# Notebook: a nanobody against PepQ from Mycoplasmoidales

A tryptophan on a helix was the most distinctive feature of this site. The target was proline dipeptidase PepQ from Mycoplasmoidales, and the binder was a nanobody of 122 residues. Both are numbered sequentially along the chains shown, not by an antibody scheme.

Target sequence: MQLYEIKKSKFYSKVFEINSKAQVSKIIEDLKKQHKKASHICSAFVFRDDQGFLNSGYSDDKEPKGSAGLPLWNLISKHNLSNVLIVSIRYFGGVKLGKGPLMRAYLNSGKIALEAYLNN

Starting binder sequence: QVQLQESGGGLVQAGGSLRLSCAVSGSIFSIALVGWYRQAPGKQREFVASISTLGSTTYRDSVKGRFTISRDNAKNTVYLQMNSLKPEDTAVYYCNAVRLGPLPGIIEDEYWGQGTQVTVSS

This is the structural model for those sequences.
């Protein structure tokens, strides 16, 4: 996973290849088991089914509405990605971020993971 | 005005190869997910492959290892190299360009080509 750190919060991120909602659910369930002390496990995804219909969504996982999953979705939509799940896992460091800086932190965390994914 | 123009279809024997091209006019090439779909007689249109603006690729499982999608940014063209063709690959192949919207589930733009026939004889 890639690490982004700001104001004592740590954001661990990765891009996963997926082609079904079951895979999204499985990956998120496994990450919850691996990161039991994480404050939030946020995500956005898009995939095509066998008929080519796009399926997509995001999760803020108890972050303020639109503050985590939506920045991650913006990376997907900006680059018109397909068949990916972007996850960013936050460990709260004791210093609150306002909504704007928090959205930027999730965006930056997702960017680092996307860059690593595209270079692999 | 956006236009997608497919070419490269034809008749080929099983085990053969074809390369399809999708020429994308206008400004959409650099900002769209471009993909290939196919439709055989009596069947629903199905996804084959796609390539993002960043070059990441996705394939239908049944074509992985046989088909390769690529893009040539200098020519505003997306290719589908089809190797080890089977009679089951016989279909009209369509190029598609999509821009994703600001929220999940919203498509900003979608365009389709006219299609090119691929026929694989046994």
């Amino acid at each position: 996973m890639q690490l982004y750190e700001i104001k004592k919060s740590k954001f661990y991120s990765k891009v996963f290849e997926i082609n079904s909602k079951a895979q999204v659910s499985k990956i998120i369930e496994d990450l919850k088991k691996q990161h039991k002390k994480a404050s939030h496990i946020c995500s956005a995804f898009v995939f095509r089914d066998d008929q080519g219909f796009l399926n997509s969504g995001y999760s803020d996982d108890k972050e303020p509405k639109g503050s985590a999953g939506l920045p991650l979705w913006n990376l997907i939509s900006k680059h018109n990605l397909s068949n990916v799940l972007i996850v960013s896992i936050r460990y709260f460091g004791g210093v609150k971020l306002g909504k704007g800086p928090l959205m930027r932190a999730y965006l930056n965390s997702g960017k680092i993971a996307l860059e690593a994914y595209l270079n692999n | 005005q956006v236009q997608l123009q497919e070419s490269g279809g034809g008749l080929v024997q099983a085990g053969g190869s074809l390369r399809l091209s999708c020429a994308v006019s206008g400004s959409i090439f650099s900002i769209a997910l471009v993909g290939w779909y196919r439709q055989a007689p009596g069947k629903q249109r199905e996804f084959v492959a796609s390539i993002s603006t960043l070059g990441s690729t996705t394939y239908r499982d049944s074509v992985k290892g046989r088909f390769t999608i690529s893009r040539d940014n200098a020519k505003n063209t997306v290719y589908l190299q089809m190797n080890s063709l089977k009679p089951e690959d016989t279909a009209v192949y369509y190029c598609n360009a999509v821009r994703l919207g600001p929220l999940p589930g919203i498509i900003e733009d979608e365009y389709w080509g006219q299609g090119t026939q691929v026929t694989v004889s046994s």

All structures and outcomes here came from computation; they are plausible predictions, and none was tested by measurement.

The tryptophan was target W73. In the starting model, binder L100 in CDR3 packed against it and against target I76, S77 and N80. Binder P104, also in CDR3, met W73 as well, along with target S56, G57 and Y58. The backbones of binder G101 and G105 hydrogen-bonded to W73 and S56, respectively. Elsewhere, CDR1 and CDR2 lay over target H79 to N83, while framework residues Y37, Q44, F47 and R60 met the polar stretch R48 to G52.

## 1. L33->I, S52->A, L54->I, G101->P

This four-substitution mutant was predicted to compromise affinity for the target severely. Binder I33 still packed on target N80 and S82, and I54 still packed on H79 and L118, adding L81. A52 lost the serine's packing on L81, and the side chain of R60 lost its hydrogen bond to the D50 backbone. P101 kept the backbone hydrogen bond to W73 and packed on it. New contacts even appeared, including a salt bridge from binder E110 to target R48. The contacts therefore did not account for so large a loss, and no single substitution could be blamed.

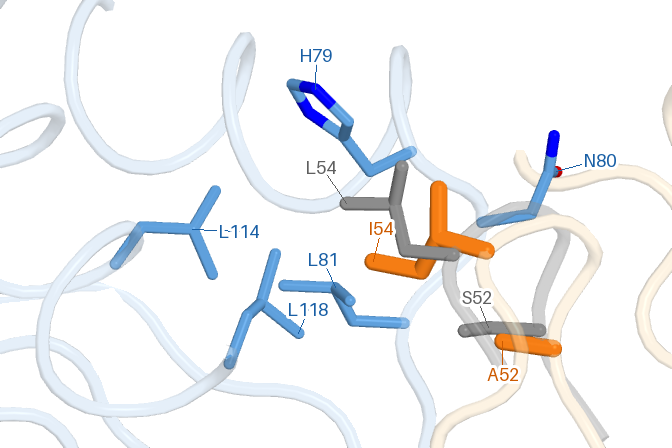
Close-up of L54->I and S52->A, with the old side chains in gray, the new ones in orange and target residues H79, N80, L81, L114 and L118 in blue. Each close-up shows one of several predicted models, with close polar atoms joined by dashes; the text counts only contacts that most of the models share.

## 2. P102->V, P104->A

Relative to the parent, still the starting design, this mutant was predicted to bind worse. Both positions lie in CDR3. V102 gained a backbone hydrogen bond to target W73, where P102 had only grazed the helix. A104 still touched S56, G57, Y58 and W73, but alanine is smaller than proline and may have filled that surface less well. The two changes came together, so this remained a guess.

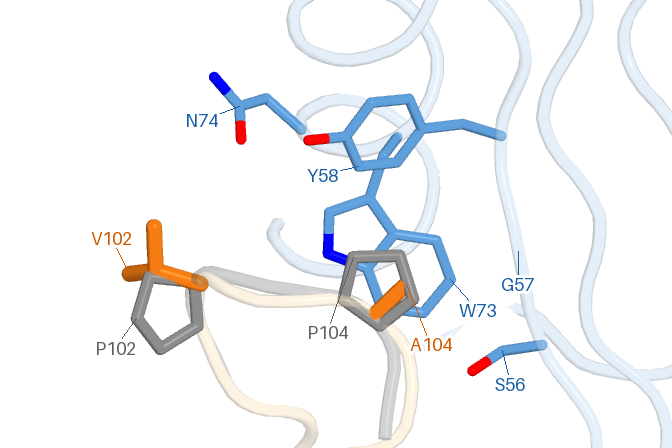
Close-up of P104->A and P102->V beside target residues S56, G57, Y58, W73 and N74.

## 3. S52->G

The S52->G mutant was expected to bind on par with the parent. Binder S52, in CDR2, had packed on target L81; glycine, with no side chain, held no steady contact. A backbone hydrogen bond between binder F47 and target D50 also disappeared. Since the prediction hardly moved, the serine's contact had probably contributed little. The parent was kept.

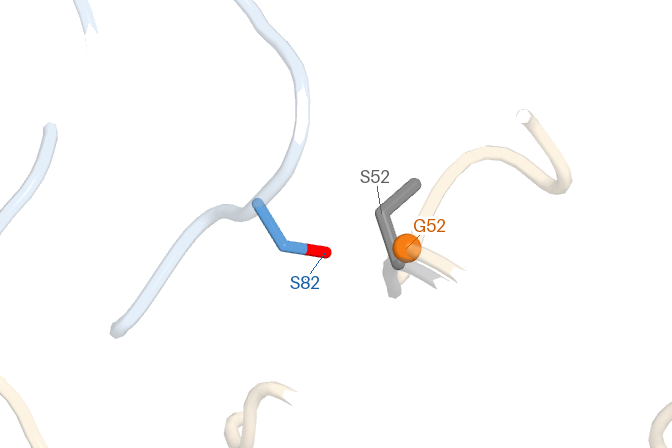
Close-up of S52->G, with the old binder laid onto the new pose, near target residue S82.

## 4. G101->E

This single substitution was predicted to compromise affinity for the target severely. Binder G101 sat in CDR3, its backbone hydrogen-bonded to target W73. With glutamate there, the model gave no placement reliable enough for contacts to be read. A likely reason is that a large, charged side chain was added where the parent had none. Here the loss belonged to one change alone.

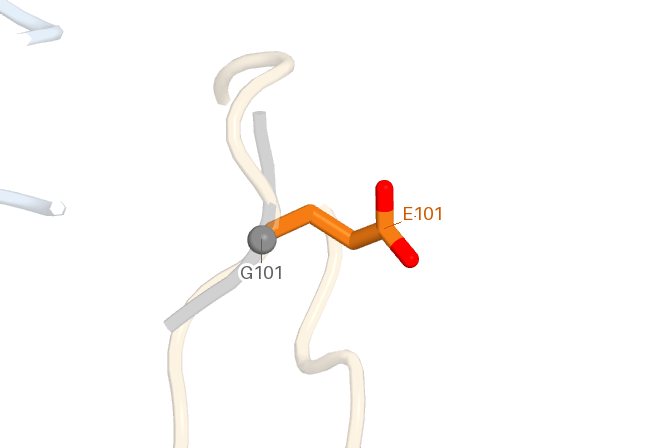
Close-up of G101->E, with no target residue close enough to be drawn.

## 5. S50->Y, L100->Q, G101->F, P104->V

Relative to the parent, this mutant was predicted to bind far worse. In the parent, binder S50 in CDR2 lay near target S82, while L100, G101 and P104 formed the CDR3 contact with W73 and its neighbors. No trustworthy arrangement emerged for the mutant, so its new contacts were unknown. Replacing greasy L100 with polar glutamine probably suited the W73 and I76 surface poorly, but the other three changes could have mattered as much.

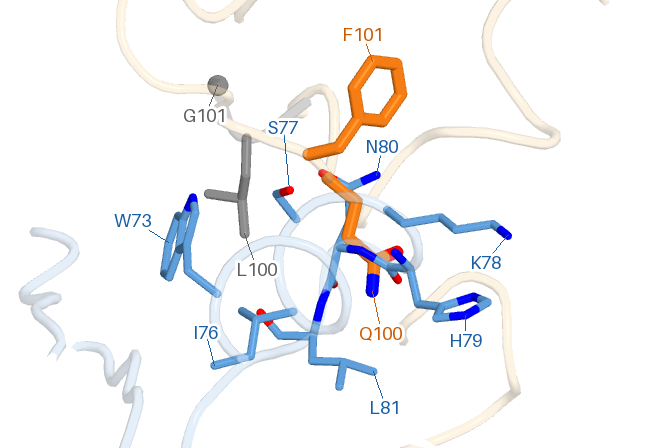
Close-up of L100->Q and G101->F, with the variant laid onto the earlier design's pose, near target residues W73, I76, S77, K78, H79, N80 and L81.

## 6. L33->I, S56->A, L100->Y, G105->N

This mutant was expected to bind the target much more weakly than the parent. Binder L33 had packed on target N80 and S82, S56 had lain near L81, Y117 and L118, L100 had packed around W73, and the G105 backbone had bonded to S56. The prediction offered no dependable pose to replace these. Tyrosine is bulkier than leucine and may not have fitted at position 100, though the result did not isolate it.

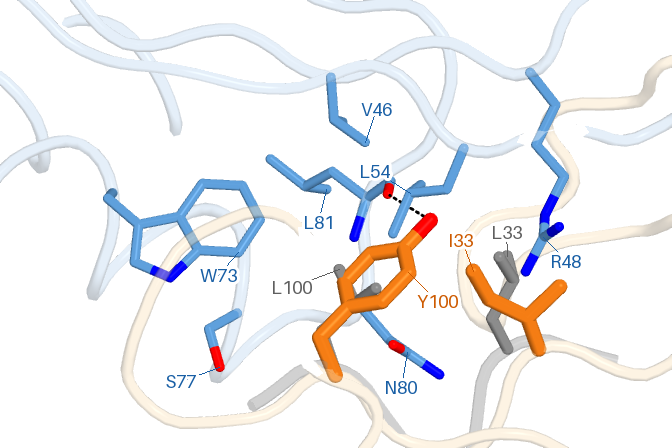
Close-up of L100->Y and L33->I near target residues V46, R48, L54, W73, S77, N80 and L81.

## 7. L33->I

On its own, this CDR1 substitution was predicted to boost affinity for the target, and the mutant became the new parent. Binder I33 kept its packing on target N80 but no longer packed on S82. Around it, F47 settled on Q51 and G52, and the S50 side chain gained a hydrogen bond to R48. In exchange, Y37 lost its packing on G52, Q44 its hydrogen bond to Q51, and F47 its backbone bond to D50. Isoleucine is as greasy as leucine but differently branched, and that shape may have let the neighbors settle better.

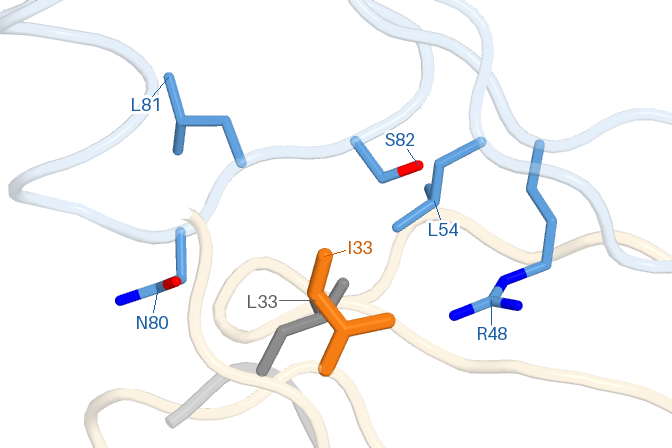
Close-up of L33->I near target residues R48, L54, N80, L81 and S82.

## 8. I33->D, T53->V

Relative to the parent, this mutant was predicted to bind better, and it was carried forward. Binder D33 exchanged packing on target N80 for a hydrogen bond to it, plus a salt bridge to R48. In CDR2, V53 gave up the threonine side chain's hydrogen bond to the H79 backbone. The V98 backbone gained a bond to N80, while those of I31 and T57 lost theirs to N80 and N83. The pairing of opposite charges at D33 and R48 may have helped, but the two substitutions were never separated.

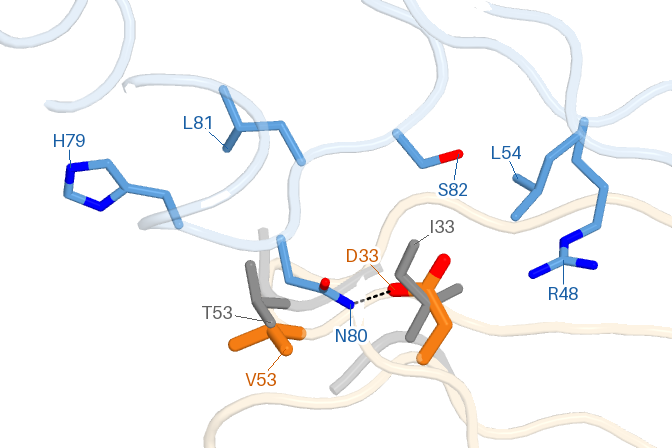
Close-up of I33->D and T53->V near target residues R48, L54, H79, N80, L81 and S82.

## 9. D33->I, T57->A, T58->S, R99->L

This mutant was expected to bind less well than the parent. I33 packed on target N80 but could not keep the aspartate's salt bridge to R48, a plausible part of the loss. In CDR2, S58 retained the threonine's packing on R48 and hydrogen bond to N83, and A57 stayed loosely near N83. L99, in CDR3, touched N80 as lightly as R99 had. The parent stayed in place, with blame shared among four changes.

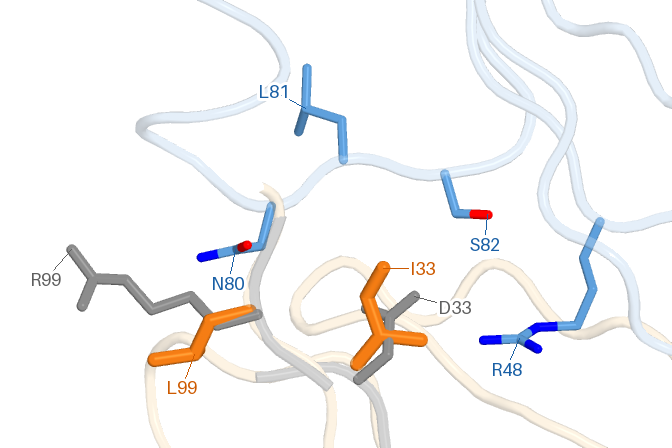
Close-up of D33->I and R99->L near target residues R48, N80, L81 and S82.

## 10. T58->S, V98->A

The pair was predicted to compromise affinity for the target severely. Binder S58 held its hydrogen bond to target N83 but lost the packing on R48. A98, in CDR3, kept the valine's backbone bond to N80. Both replacements are smaller and less greasy, so lost bulk may have contributed, whether at one position or both.

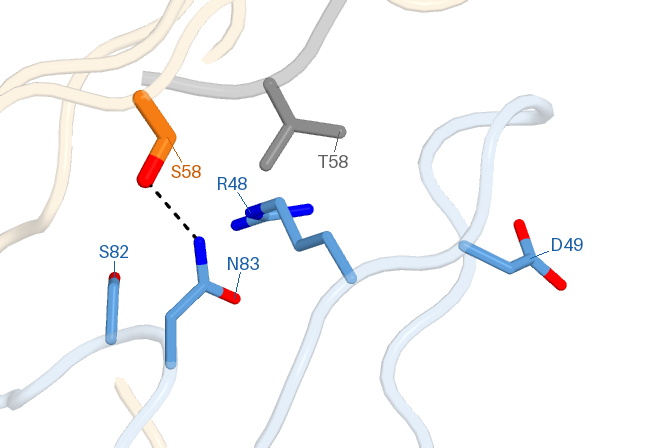
Close-up of T58->S near target residues R48, D49, S82 and N83.

## 11. I31->Q, T58->I, P104->G, I107->V

Relative to the parent, this mutant was predicted to bind far worse. Binder T58 had joined packing on target R48 to a hydrogen bond with N83, and P104 had covered S56, G57, Y58 and W73. I31 and I107 had made only light contact, with N80 and L54. The modelled complex was too uncertain to show what replaced any of this. Isoleucine cannot make the threonine's side-chain hydrogen bond, one possible cause among four changes.

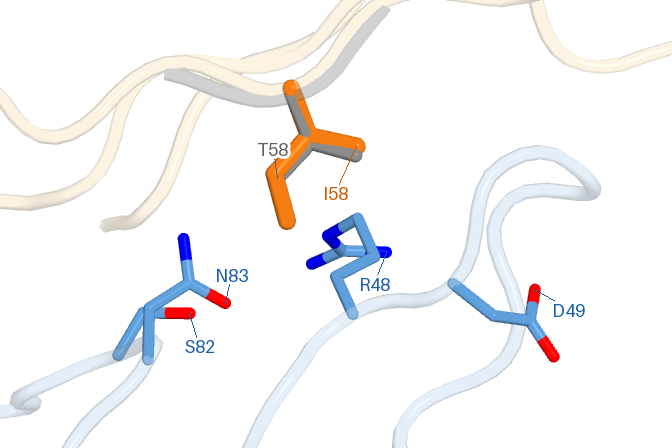
Close-up of T58->I, with the variant laid onto the earlier design's pose, near target residues R48, D49, S82 and N83.

## 12. T58->W, P104->T

This mutant was expected to bind the target much more weakly than the parent. The same two parent contacts were at stake: binder T58 with target R48 and N83, and P104 with the surface from S56 to Y58 and W73. Again no pose could be relied on. Tryptophan is far larger than threonine and may have been too bulky beside R48, but the change at 104 clouded the comparison.

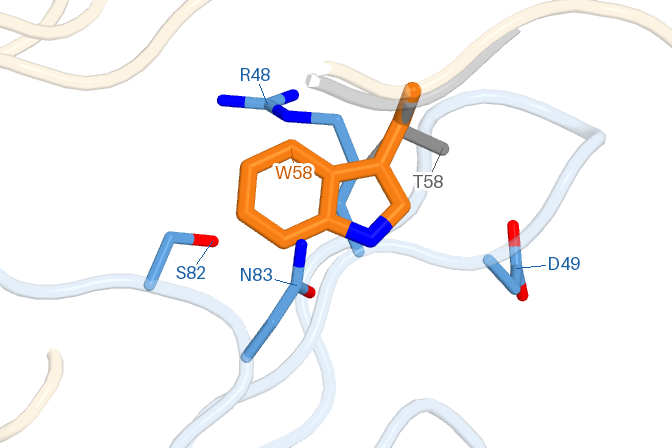
Close-up of T58->W, with the variant laid onto the earlier design's pose, near target residues R48, D49, S82 and N83.

## 13. Y59->W, P102->I

The pair was predicted to compromise affinity for the target. Binder W59, in CDR2, stayed as loosely placed near target D50 as Y59 had been. I102, in CDR3, gained a backbone hydrogen bond to W73, while framework D61 lost its packing on D50. These shifts did not clearly explain the decline, and the parent remained unchanged.

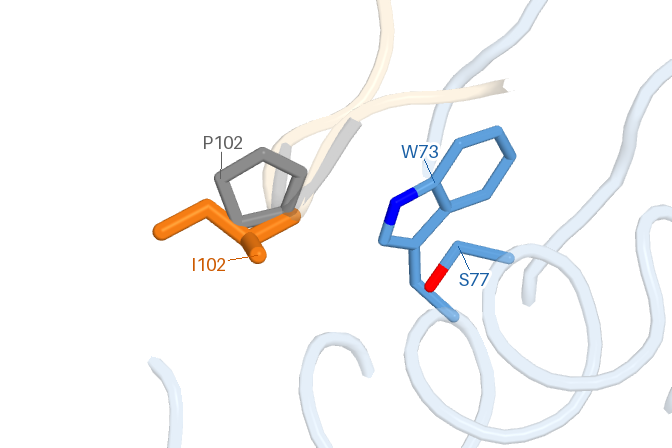
Close-up of P102->I near target residues W73 and S77.

## 14. T58->A, I107->S

Relative to the parent, this mutant was predicted to bind far worse. Binder A58 lost both the packing on target R48 and the hydrogen bond to N83; alanine has no hydroxyl with which to make that bond. S107, in CDR3, lost the isoleucine's faint contact with L54. D33 exchanged its hydrogen bond to N80 for one to S82, and S50 and S56 lost theirs to R48 and N83. The loss at 58 was a likely contributor, though not an isolated one.

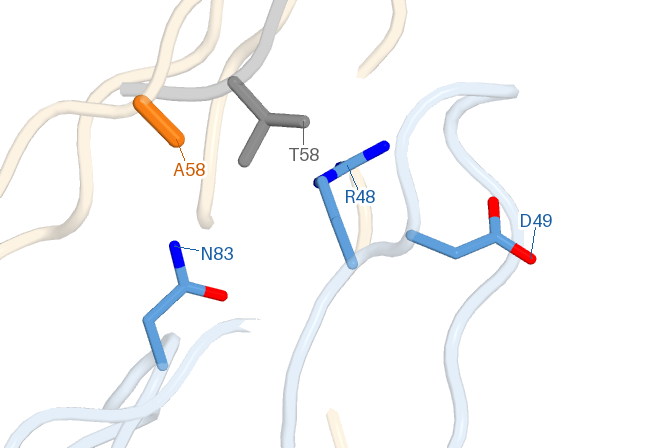
Close-up of T58->A near target residues R48, D49 and N83.

## 15. I31->V

This CDR1 mutant was expected to bind on par with the parent. Binder V31 stayed as lightly placed near target N80 as I31 had been. Both side chains are greasy and similar in size, which fits the small effect. The parent was retained.

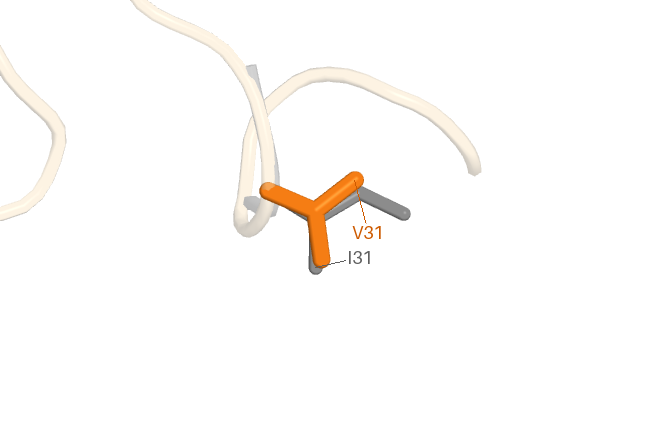
Close-up of I31->V, with no target residue close enough to be drawn.

## 16. D33->I, S52->G, S56->L, R99->K

Together these substitutions were predicted to boost affinity for the target, and the mutant replaced the parent. Binder I33 gave up the aspartate's salt bridge to target R48 and packed on S82. G52 kept only a faint touch on S82, and K99 preserved the positive charge near N80. In CDR2, L56 exchanged the serine's hydrogen bond to N83 for packing on N83 and E17. L54 also packed on Y117, and the T58 side chain gained a hydrogen bond to the R48 backbone. The larger, greasier L56 may have added useful contact, but the gain belonged to the group.

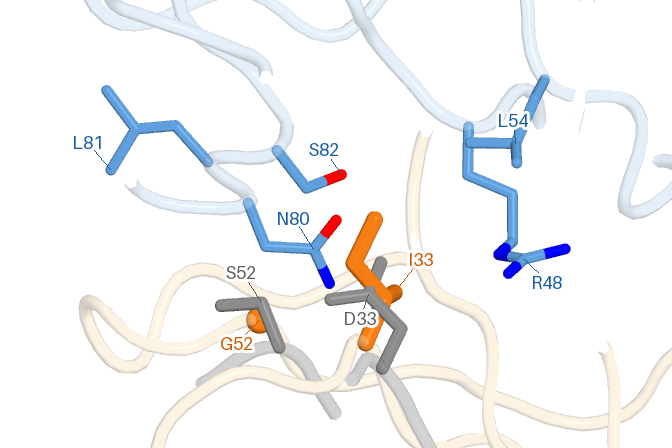
Close-up of D33->I and S52->G near target residues R48, L54, N80, L81 and S82.

## The final design

The sixteenth mutant was the overall best, predicted to bind far better than the starting design. It differed from the start by L33->I, S52->G, T53->V, S56->L and R99->K.

Final binder sequence: QVQLQESGGGLVQAGGSLRLSCAVSGSIFSIAIVGWYRQAPGKQREFVASIGVLGLTTYRDSVKGRFTISRDNAKNTVYLQMNSLKPEDTAVYYCNAVKLGPLPGIIEDEYWGQGTQVTVSS

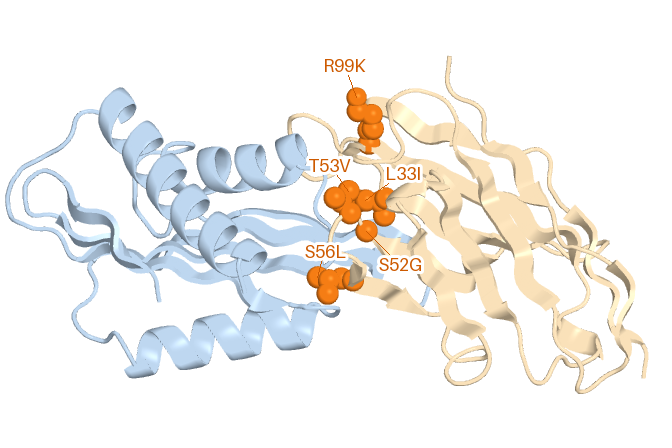
The whole final complex, with the target in pale blue, the binder in pale orange and the side chains that differ from the start as orange spheres.

## What this target wants from a binder

The predictions favored a greasy CDR3 contact around target W73. Leucine at binder 100 served there, packing on V46, W73, S77 and N80, while glutamine and tyrosine appeared only in groups with predicted losses. Proline at 104 covered S56, G57, Y58 and W73; alanine, valine, glycine and threonine all came with predicted losses, though never alone. Glycine at 101 was the safest choice: glutamate alone was predicted to be very harmful, and proline and phenylalanine fared badly in company.

Beside R48 and N83, position 58 favored threonine, which combines a hydroxyl with a little greasy bulk. Serine, alanine, isoleucine and tryptophan all accompanied predicted losses, so trimming or enlarging this residue looked risky, if not proven so.

Position 33 was more flexible. Isoleucine by itself was predicted to improve on leucine, and aspartate, able to pair with R48, also appeared in a mutant with a predicted gain. The final design nevertheless carried isoleucine, so the salt bridge did not look essential. Leucine at 56 offered packing on E17 and N83, but its separate value was unknown. Position 52 seemed to need no side chain, and position 31 accepted valine in place of isoleucine. One blemish remained: binder D61 sat close to target D50, a pairing of like charges that a binder would ordinarily do better to avoid.